# Minibinder variants against a DUF6950 domain-containing protein

Target, a DUF6950 domain-containing protein: MADPDWSHHCGDLWRAHVLAATGRDICDIVGPSPRRARDWVAMMRRLGVRDMAGVIAAVHGLAIDTRRARRGDIVQIGWAIGVCRGELAEFYGGVMVPAKRTERAWQLQTLLHILPFRSNNSLPALH

Starting binder: PKTLLDRMRERAVDAAVRDGTPPFNAGMFALLDAVEEVPDATGDELDDFHAQFMRQLREKLAQ

Predicted starting complex, target first:
Amino acid sequence: MADPDWSHHCGDLWRAHVLAATGRDICDIVGPSPRRARDWVAMMRRLGVRDMAGVIAAVHGLAIDTRRARRGDIVQIGWAIGVCRGELAEFYGGVMVPAKRTERAWQLQTLLHILPFRSNNSLPALH
Amino acid sequence: PKTLLDRMRERAVDAAVRDGTPPFNAGMFALLDAVEEVPDATGDELDDFHAQFMRQLREKLAQ
Repeated sequence: MADPDWSHHCGDLWRAHVLAATGRDICDIVGPSPRRARDWVAMMRRLGVRDMAGVIAAVHGLAIDTRRARRGDIVQIGWAIGVCRGELAEFYGGVMVPAKRTERAWQLQTLLHILPFRSNNSLPALH
Repeated sequence: PKTLLDRMRERAVDAAVRDGTPPFNAGMFALLDAVEEVPDATGDELDDFHAQFMRQLREKLAQ
């Protein structure tokens, strides 16, 4: 298979990086890592978002200008999530692209403490 | 006979090949479009839709 297994995706790089850099697990914020298409849909509905930028924003807050991204900050091209390494950004599978080609960025150290509330099937309140 | 999901999947595969959309991106775009157009699709239908999309896309890219 030329393409990645869907049970392993660019969110894995994001999760591992944030955990290593901050000690926080993004899955405590956005919920369990999705393993199937239905899990991705459930996550998007739970968070009230319609794209990957919304999922990342649920963790890191408002995007910043990509020209202000620093080493370790989270970056995005389309649905791909990467990590700024300086002049280059790393994406899943060790793919390196110029950081200037990234479309959105977020500060690594901004970690939101509150999950979106849903009136049915209580979500835990995290601090 | 093809369902709405089947027609959407086939069109989305063709568009992804035509546009050169990276497979992960193409799969997520197709899935979210399917949810918008078929809001009562079951989890099994969504999983099947996505799996068939990715299989067909890989087959076309290998040609």

All structures were computed, and all binding outcomes were predicted from them rather than measured.

## Alanine in place of Val35

With alanine in place of the binder's Val35, predicted affinity climbed sharply. Both side chains, on helix 2, rested against target Val41, but Ala35 added a backbone hydrogen bond to target Arg45, and binder Leu32 now reached Val41 too. The smaller residue probably let the helix sit closer. This candidate became the reference, the best design so far and the basis for further edits.

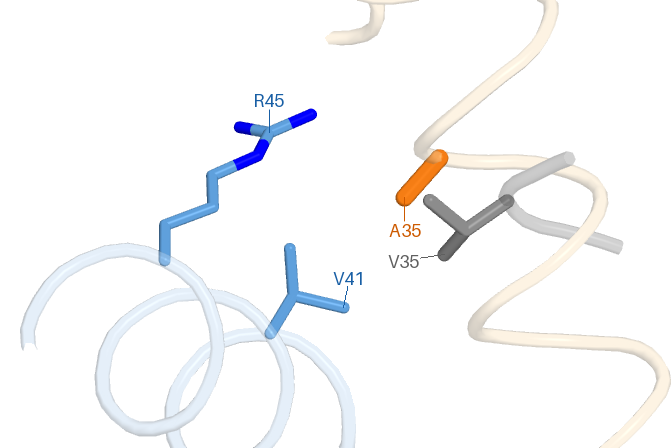
Alanine (orange) in place of Val35 (gray), with target Val41 and Arg45 in blue. Throughout, dashed lines are the polar contacts of just the one model drawn; the text follows the consensus of the predictions, so the two can differ.

## Aspartate in place of Gly43

Aspartate was tried in place of Gly43, on binder helix 3. The predicted verdict was a large loss. Glycine had only grazed target Arg38, and the candidate could not be placed reliably, so no new contacts explained the result.

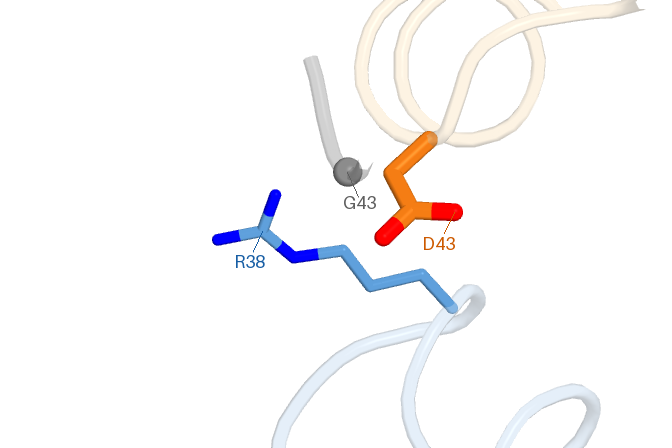
Aspartate in place of Gly43, with target Arg38.

## Glutamate in place of Phe29

The candidate with glutamate in place of Phe29, on helix 2, was expected to bind more strongly than the reference, and replaced it. Phenylalanine had lain against target Trp79, whereas glutamate only brushed target Trp79 and Arg50. These faint contacts hardly explained the gain, though a negative charge near the arginine may have helped.

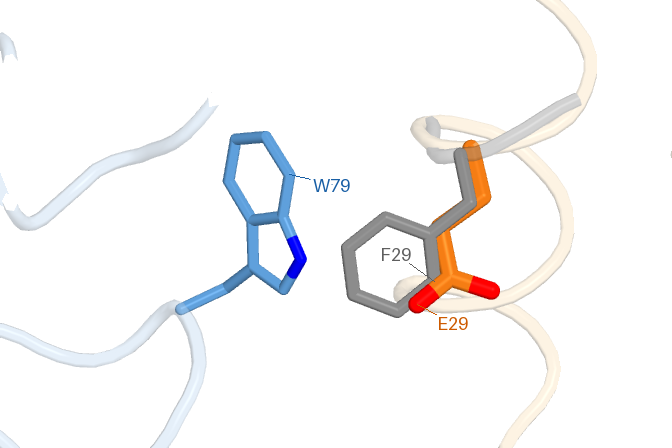
Glutamate in place of Phe29, with target Trp79.

## Histidine in place of Phe24

In the modelled complex, the candidate with histidine in place of Phe24 bound about as favorably as the reference, which was kept. This helix 2 position lost most of its contact with target Trp79, suggesting that the phenyl ring had contributed little.

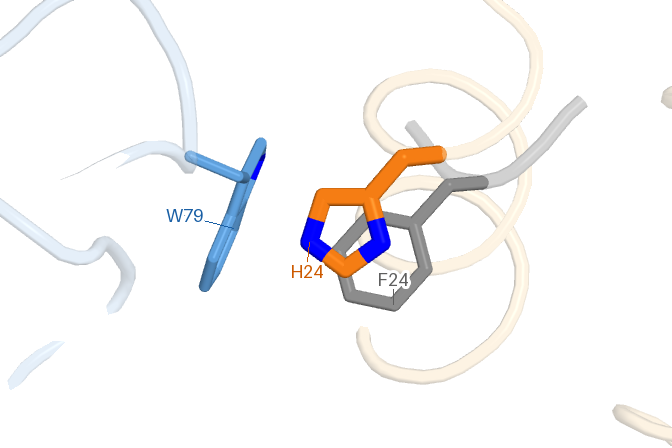
Histidine in place of Phe24, with target Trp79.

## Alanine in place of Asp33

Applied to the reference, alanine in place of Asp33 was predicted to be roughly neutral and was not adopted. It removed a salt bridge from helix 2 to target Arg50. Nearby acidic binder residues, such as Glu36, may have made that bridge dispensable.

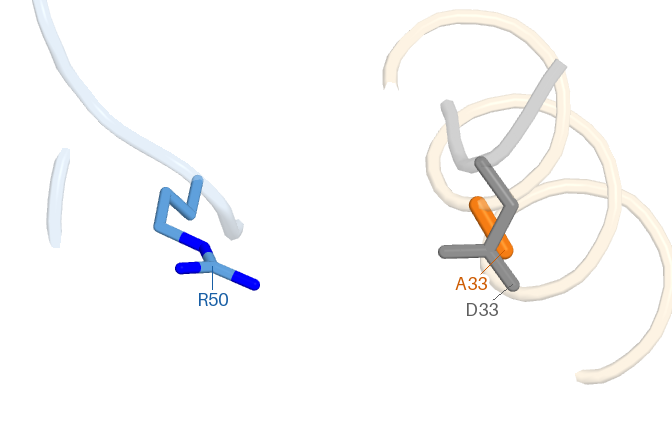
Alanine in place of Asp33, with target Arg50.

## Glutamate in place of Met28

Where glutamate stood in place of Met28, computed affinity fell. Methionine had reached from helix 2 to target Trp40 and Trp79, while glutamate kept only Trp79. A charged group probably suited these aromatic rings less well than a flexible, nonpolar chain.

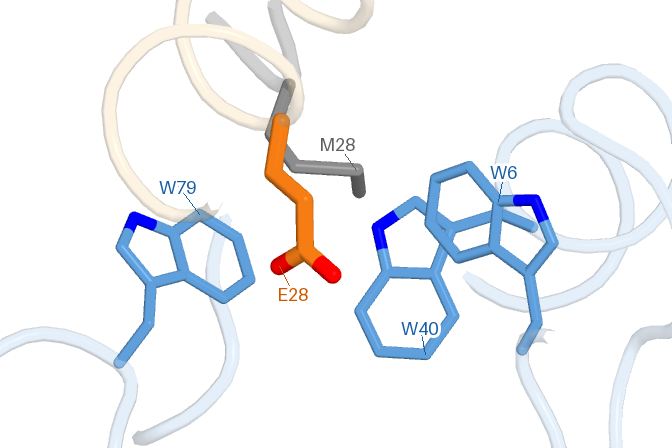
Glutamate in place of Met28, with target Trp6, Trp40 and Trp79.

## Glycine in place of Asp47

Glycine was assessed in place of Asp47, on helix 3. The computed verdict was a heavy loss. Aspartate had packed and formed salt bridges with target Arg36 and Arg38, and hydrogen-bonded to the backbone of target Ala37 and Arg38. Apparently deprived of an anchor, the binder shifted, leaving Gly47 skimming target Ile77, Gly78 and Glu103. Binder Phe24 picked up target Trp6, but binder Asn25 and Leu32 lost target Trp79 and Val41, respectively.

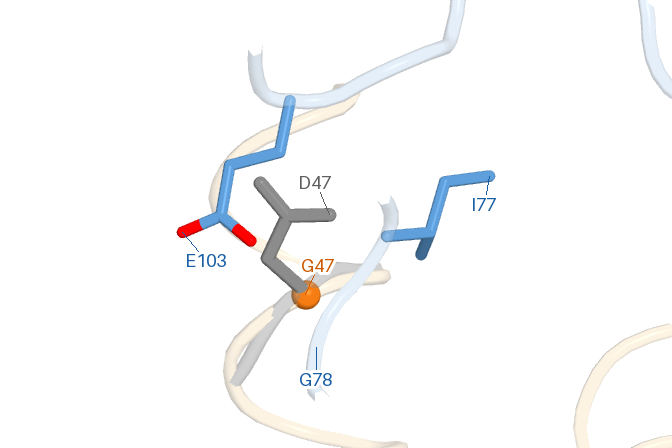
Glycine in place of Asp47, with the old binder laid onto the new pose beside target Ile77, Gly78 and Glu103.

## Isoleucine in place of Leu31 and aspartate in place of Leu32

The candidate with isoleucine in place of Leu31 and aspartate in place of Leu32 was expected to bind more weakly than the reference. On helix 2, position 31 kept target Ala37 but traded target Val41 for Trp6. Position 32 hydrogen-bonded to target Trp40 and kept target Met44 and Trp79, but lost Val41 and Arg50. New contacts from binder Phe24 to target His9 and Cys10, and from binder His50 to target Trp6, did not compensate. Poorer packing around Val41 was a plausible cause, though neither edit could be blamed alone.

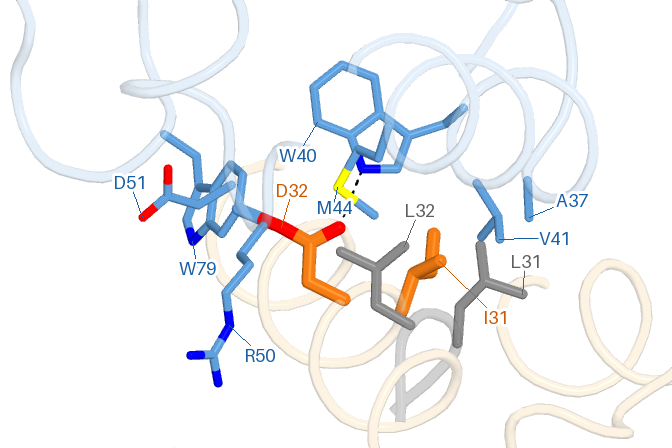
Isoleucine in place of Leu31 and aspartate in place of Leu32, with target residues including Ala37, Trp40, Val41 and Met44.

## Isoleucine in place of Ala35

Modelled with the target, the candidate with isoleucine in place of Ala35 bound less favorably than the reference. Isoleucine still met target Val41, but the backbone hydrogen bond to target Arg45 disappeared, as did binder Leu32's contact with Val41. The branched side chain probably held the helix away.

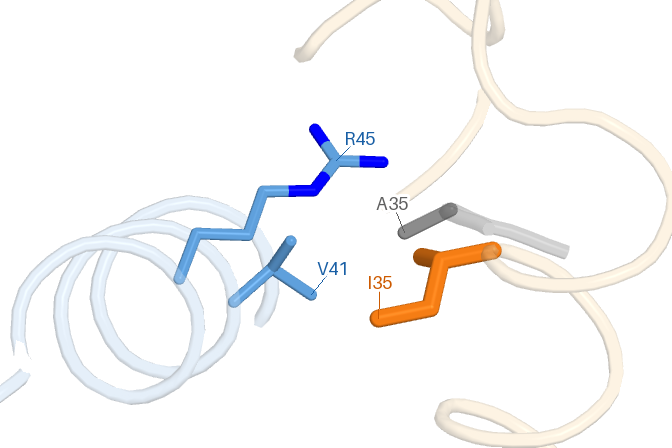
Isoleucine in place of Ala35, with target Val41 and Arg45.

## Valine in place of Ala35

Valine in place of the reference's Ala35, a return to the starting residue, was predicted to disfavor binding. It touched target Val41 and gave up the same interactions as isoleucine, supporting the inference that space here was tight.

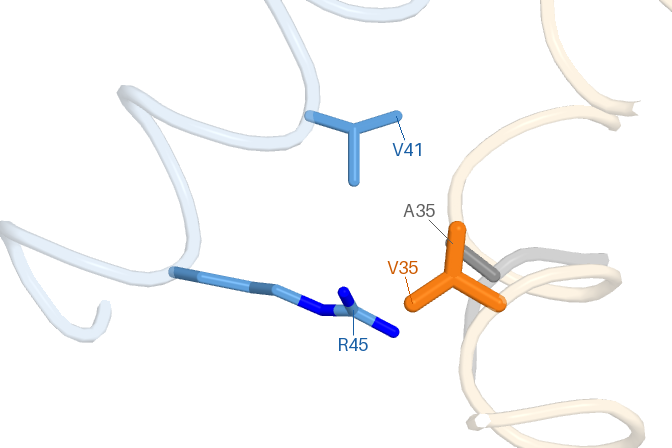
Valine in place of Ala35, with target Val41 and Arg45.

## Asparagine in place of Asp44

With asparagine in place of Asp44, on helix 3, predicted affinity was essentially preserved. The salt bridge to target Arg38 became a hydrogen bond, so a neutral polar partner seemed sufficient. The reference kept its aspartate.

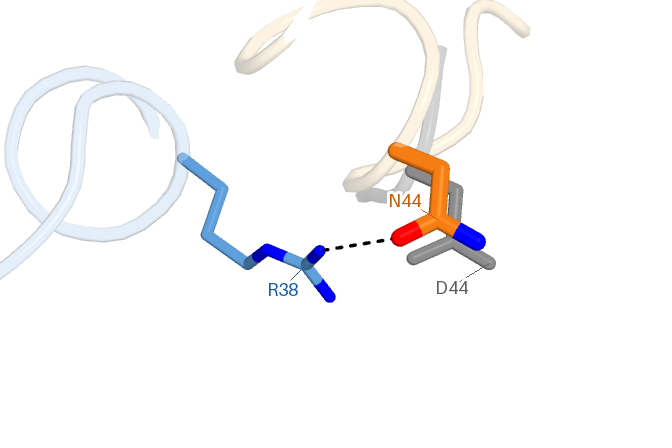
Asparagine in place of Asp44, with target Arg38.

## Threonine in place of Phe24 and methionine in place of Leu32

Threonine in place of Phe24 and methionine in place of Leu32 were evaluated together. The predicted verdict was a gain, and both entered the reference. Position 24 left target Trp79 and made no lasting contact, while methionine retained leucine's partners, target Val41, Met44, Arg50 and Trp79. Binder Asn25 gained a hydrogen bond to the Trp79 backbone, and binder Glu29 settled against that residue. Helix 2 may have fitted better around the tryptophan, but neither edit was tested alone.

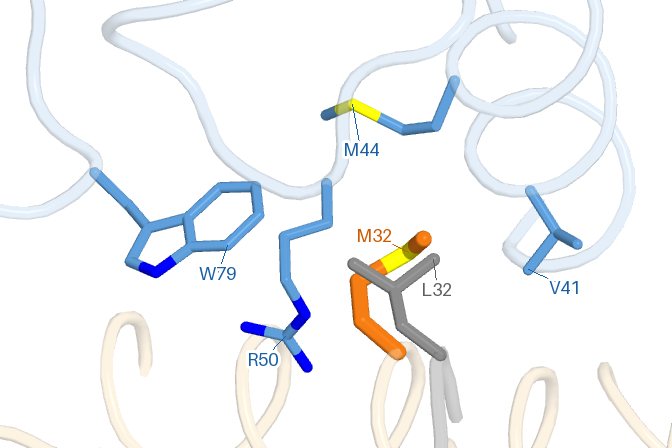
Methionine in place of Leu32, with target Val41, Met44, Arg50 and Trp79.

## Tyrosine in place of Leu31

The candidate with tyrosine in place of Leu31 was expected to bind far more weakly than the reference. Leucine had nestled against target Ala37 and Val41, whereas tyrosine yielded no dependable model of the complex. Its ring may have been too large for the space.

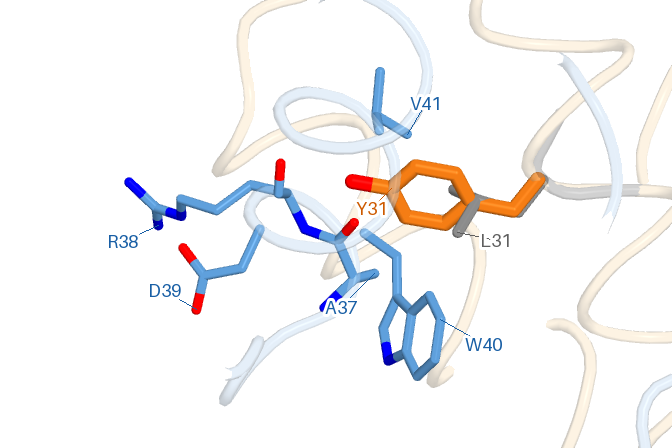
Tyrosine in place of Leu31, laid onto the earlier pose, with target Ala37 through Val41.

## Isoleucine in place of Met28

In the computed complex, the candidate with isoleucine in place of Met28 bound less favorably than the reference. Isoleucine kept target Trp40 and Trp79 and added Trp6. However, Trp79 lost its backbone hydrogen bond with binder Asn25 and its packing with binder Glu29 and Met32. Branching near the backbone may have disturbed these neighbors, so nonpolar character alone seemed insufficient.

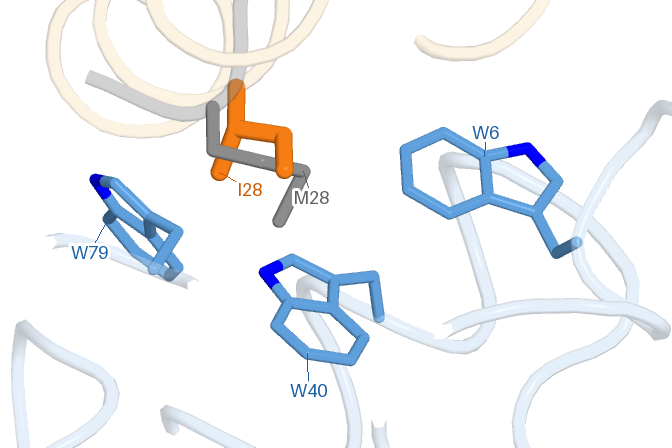
Isoleucine in place of Met28, with target Trp6, Trp40 and Trp79.

## Leucine in place of Asp47 and tryptophan in place of Arg58

Applied to helix 3 of the reference, leucine in place of Asp47 and tryptophan in place of Arg58 strongly disfavored predicted binding. No trustworthy bound arrangement emerged. Binder Arg58 had made no stable contact, whereas Asp47 had gripped target Arg36, Ala37 and Arg38 despite the like charge of target Asp3 nearby. The earlier glycine result pointed to the missing aspartate, although the tryptophan could also have contributed.

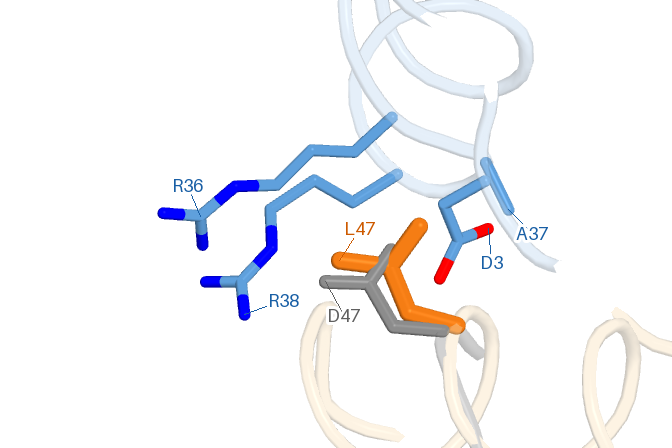
Leucine in place of Asp47, laid onto the earlier pose, with target Asp3, Arg36, Ala37 and Arg38.

## Aspartate in place of Met32

Where aspartate stood in place of Met32, modelled affinity dropped. Aspartate kept target Met44 and hydrogen-bonded to target Trp40, but surrendered target Val41, Arg50 and Trp79. Binder Asp33 also lost its salt bridge to Arg50, while binder Met54 and Arg58 gained contacts with target Asp5. A short, charged side chain probably could not cover this largely nonpolar patch.

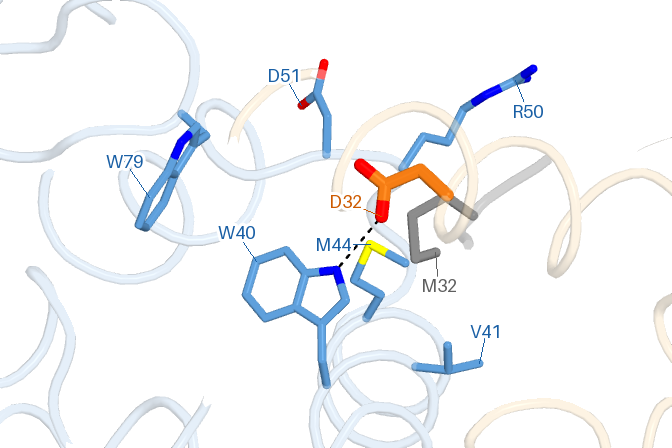
Aspartate in place of Met32, with target residues including Trp40, Val41, Met44, Arg50 and Trp79.

## The best design and what the target favored

The best design overall was: PKTLLDRMRERAVDAAVRDGTPPTNAGMEALMDAAEEVPDATGDELDDFHAQFMRQLREKLAQ

It carried threonine in place of Phe24, glutamate in place of Phe29, methionine in place of Leu32 and alanine in place of Val35. It was predicted to bind far better than the start, through a confidently modelled interface.

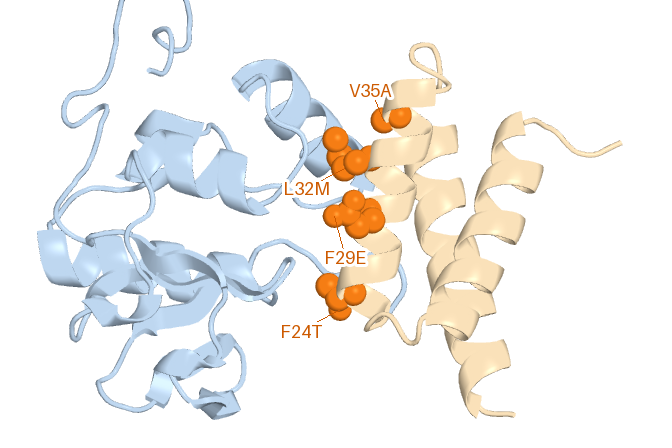
The final complex, with the target pale blue, the binder pale orange and side chains that differ from the start as orange spheres.

On binder helix 2, the predictions favored nonpolar side chains of suitable shape: methionine at 28 against target Trp40 and Trp79, leucine at 31 against target Ala37 and Val41, and methionine or leucine at 32 across target Val41, Met44 and Trp79. A small alanine at 35 went with the backbone hydrogen bond to target Arg45. Around this core, binder Asn25 and Glu29 hydrogen-bonded to target Trp79, and binder Glu29, Asp33 and Glu36 formed salt bridges with target Arg50.

On helix 3, they favored glycine at 43 and an anchoring aspartate at 47, facing target Arg36 and Arg38. Binder positions 24, 33 and 44 tolerated the edits tried. The predictions argued against removing Asp47, placing acidic residues at 28, 32 or 43, branching close to the backbone at 28 or 35, and putting tyrosine at 31.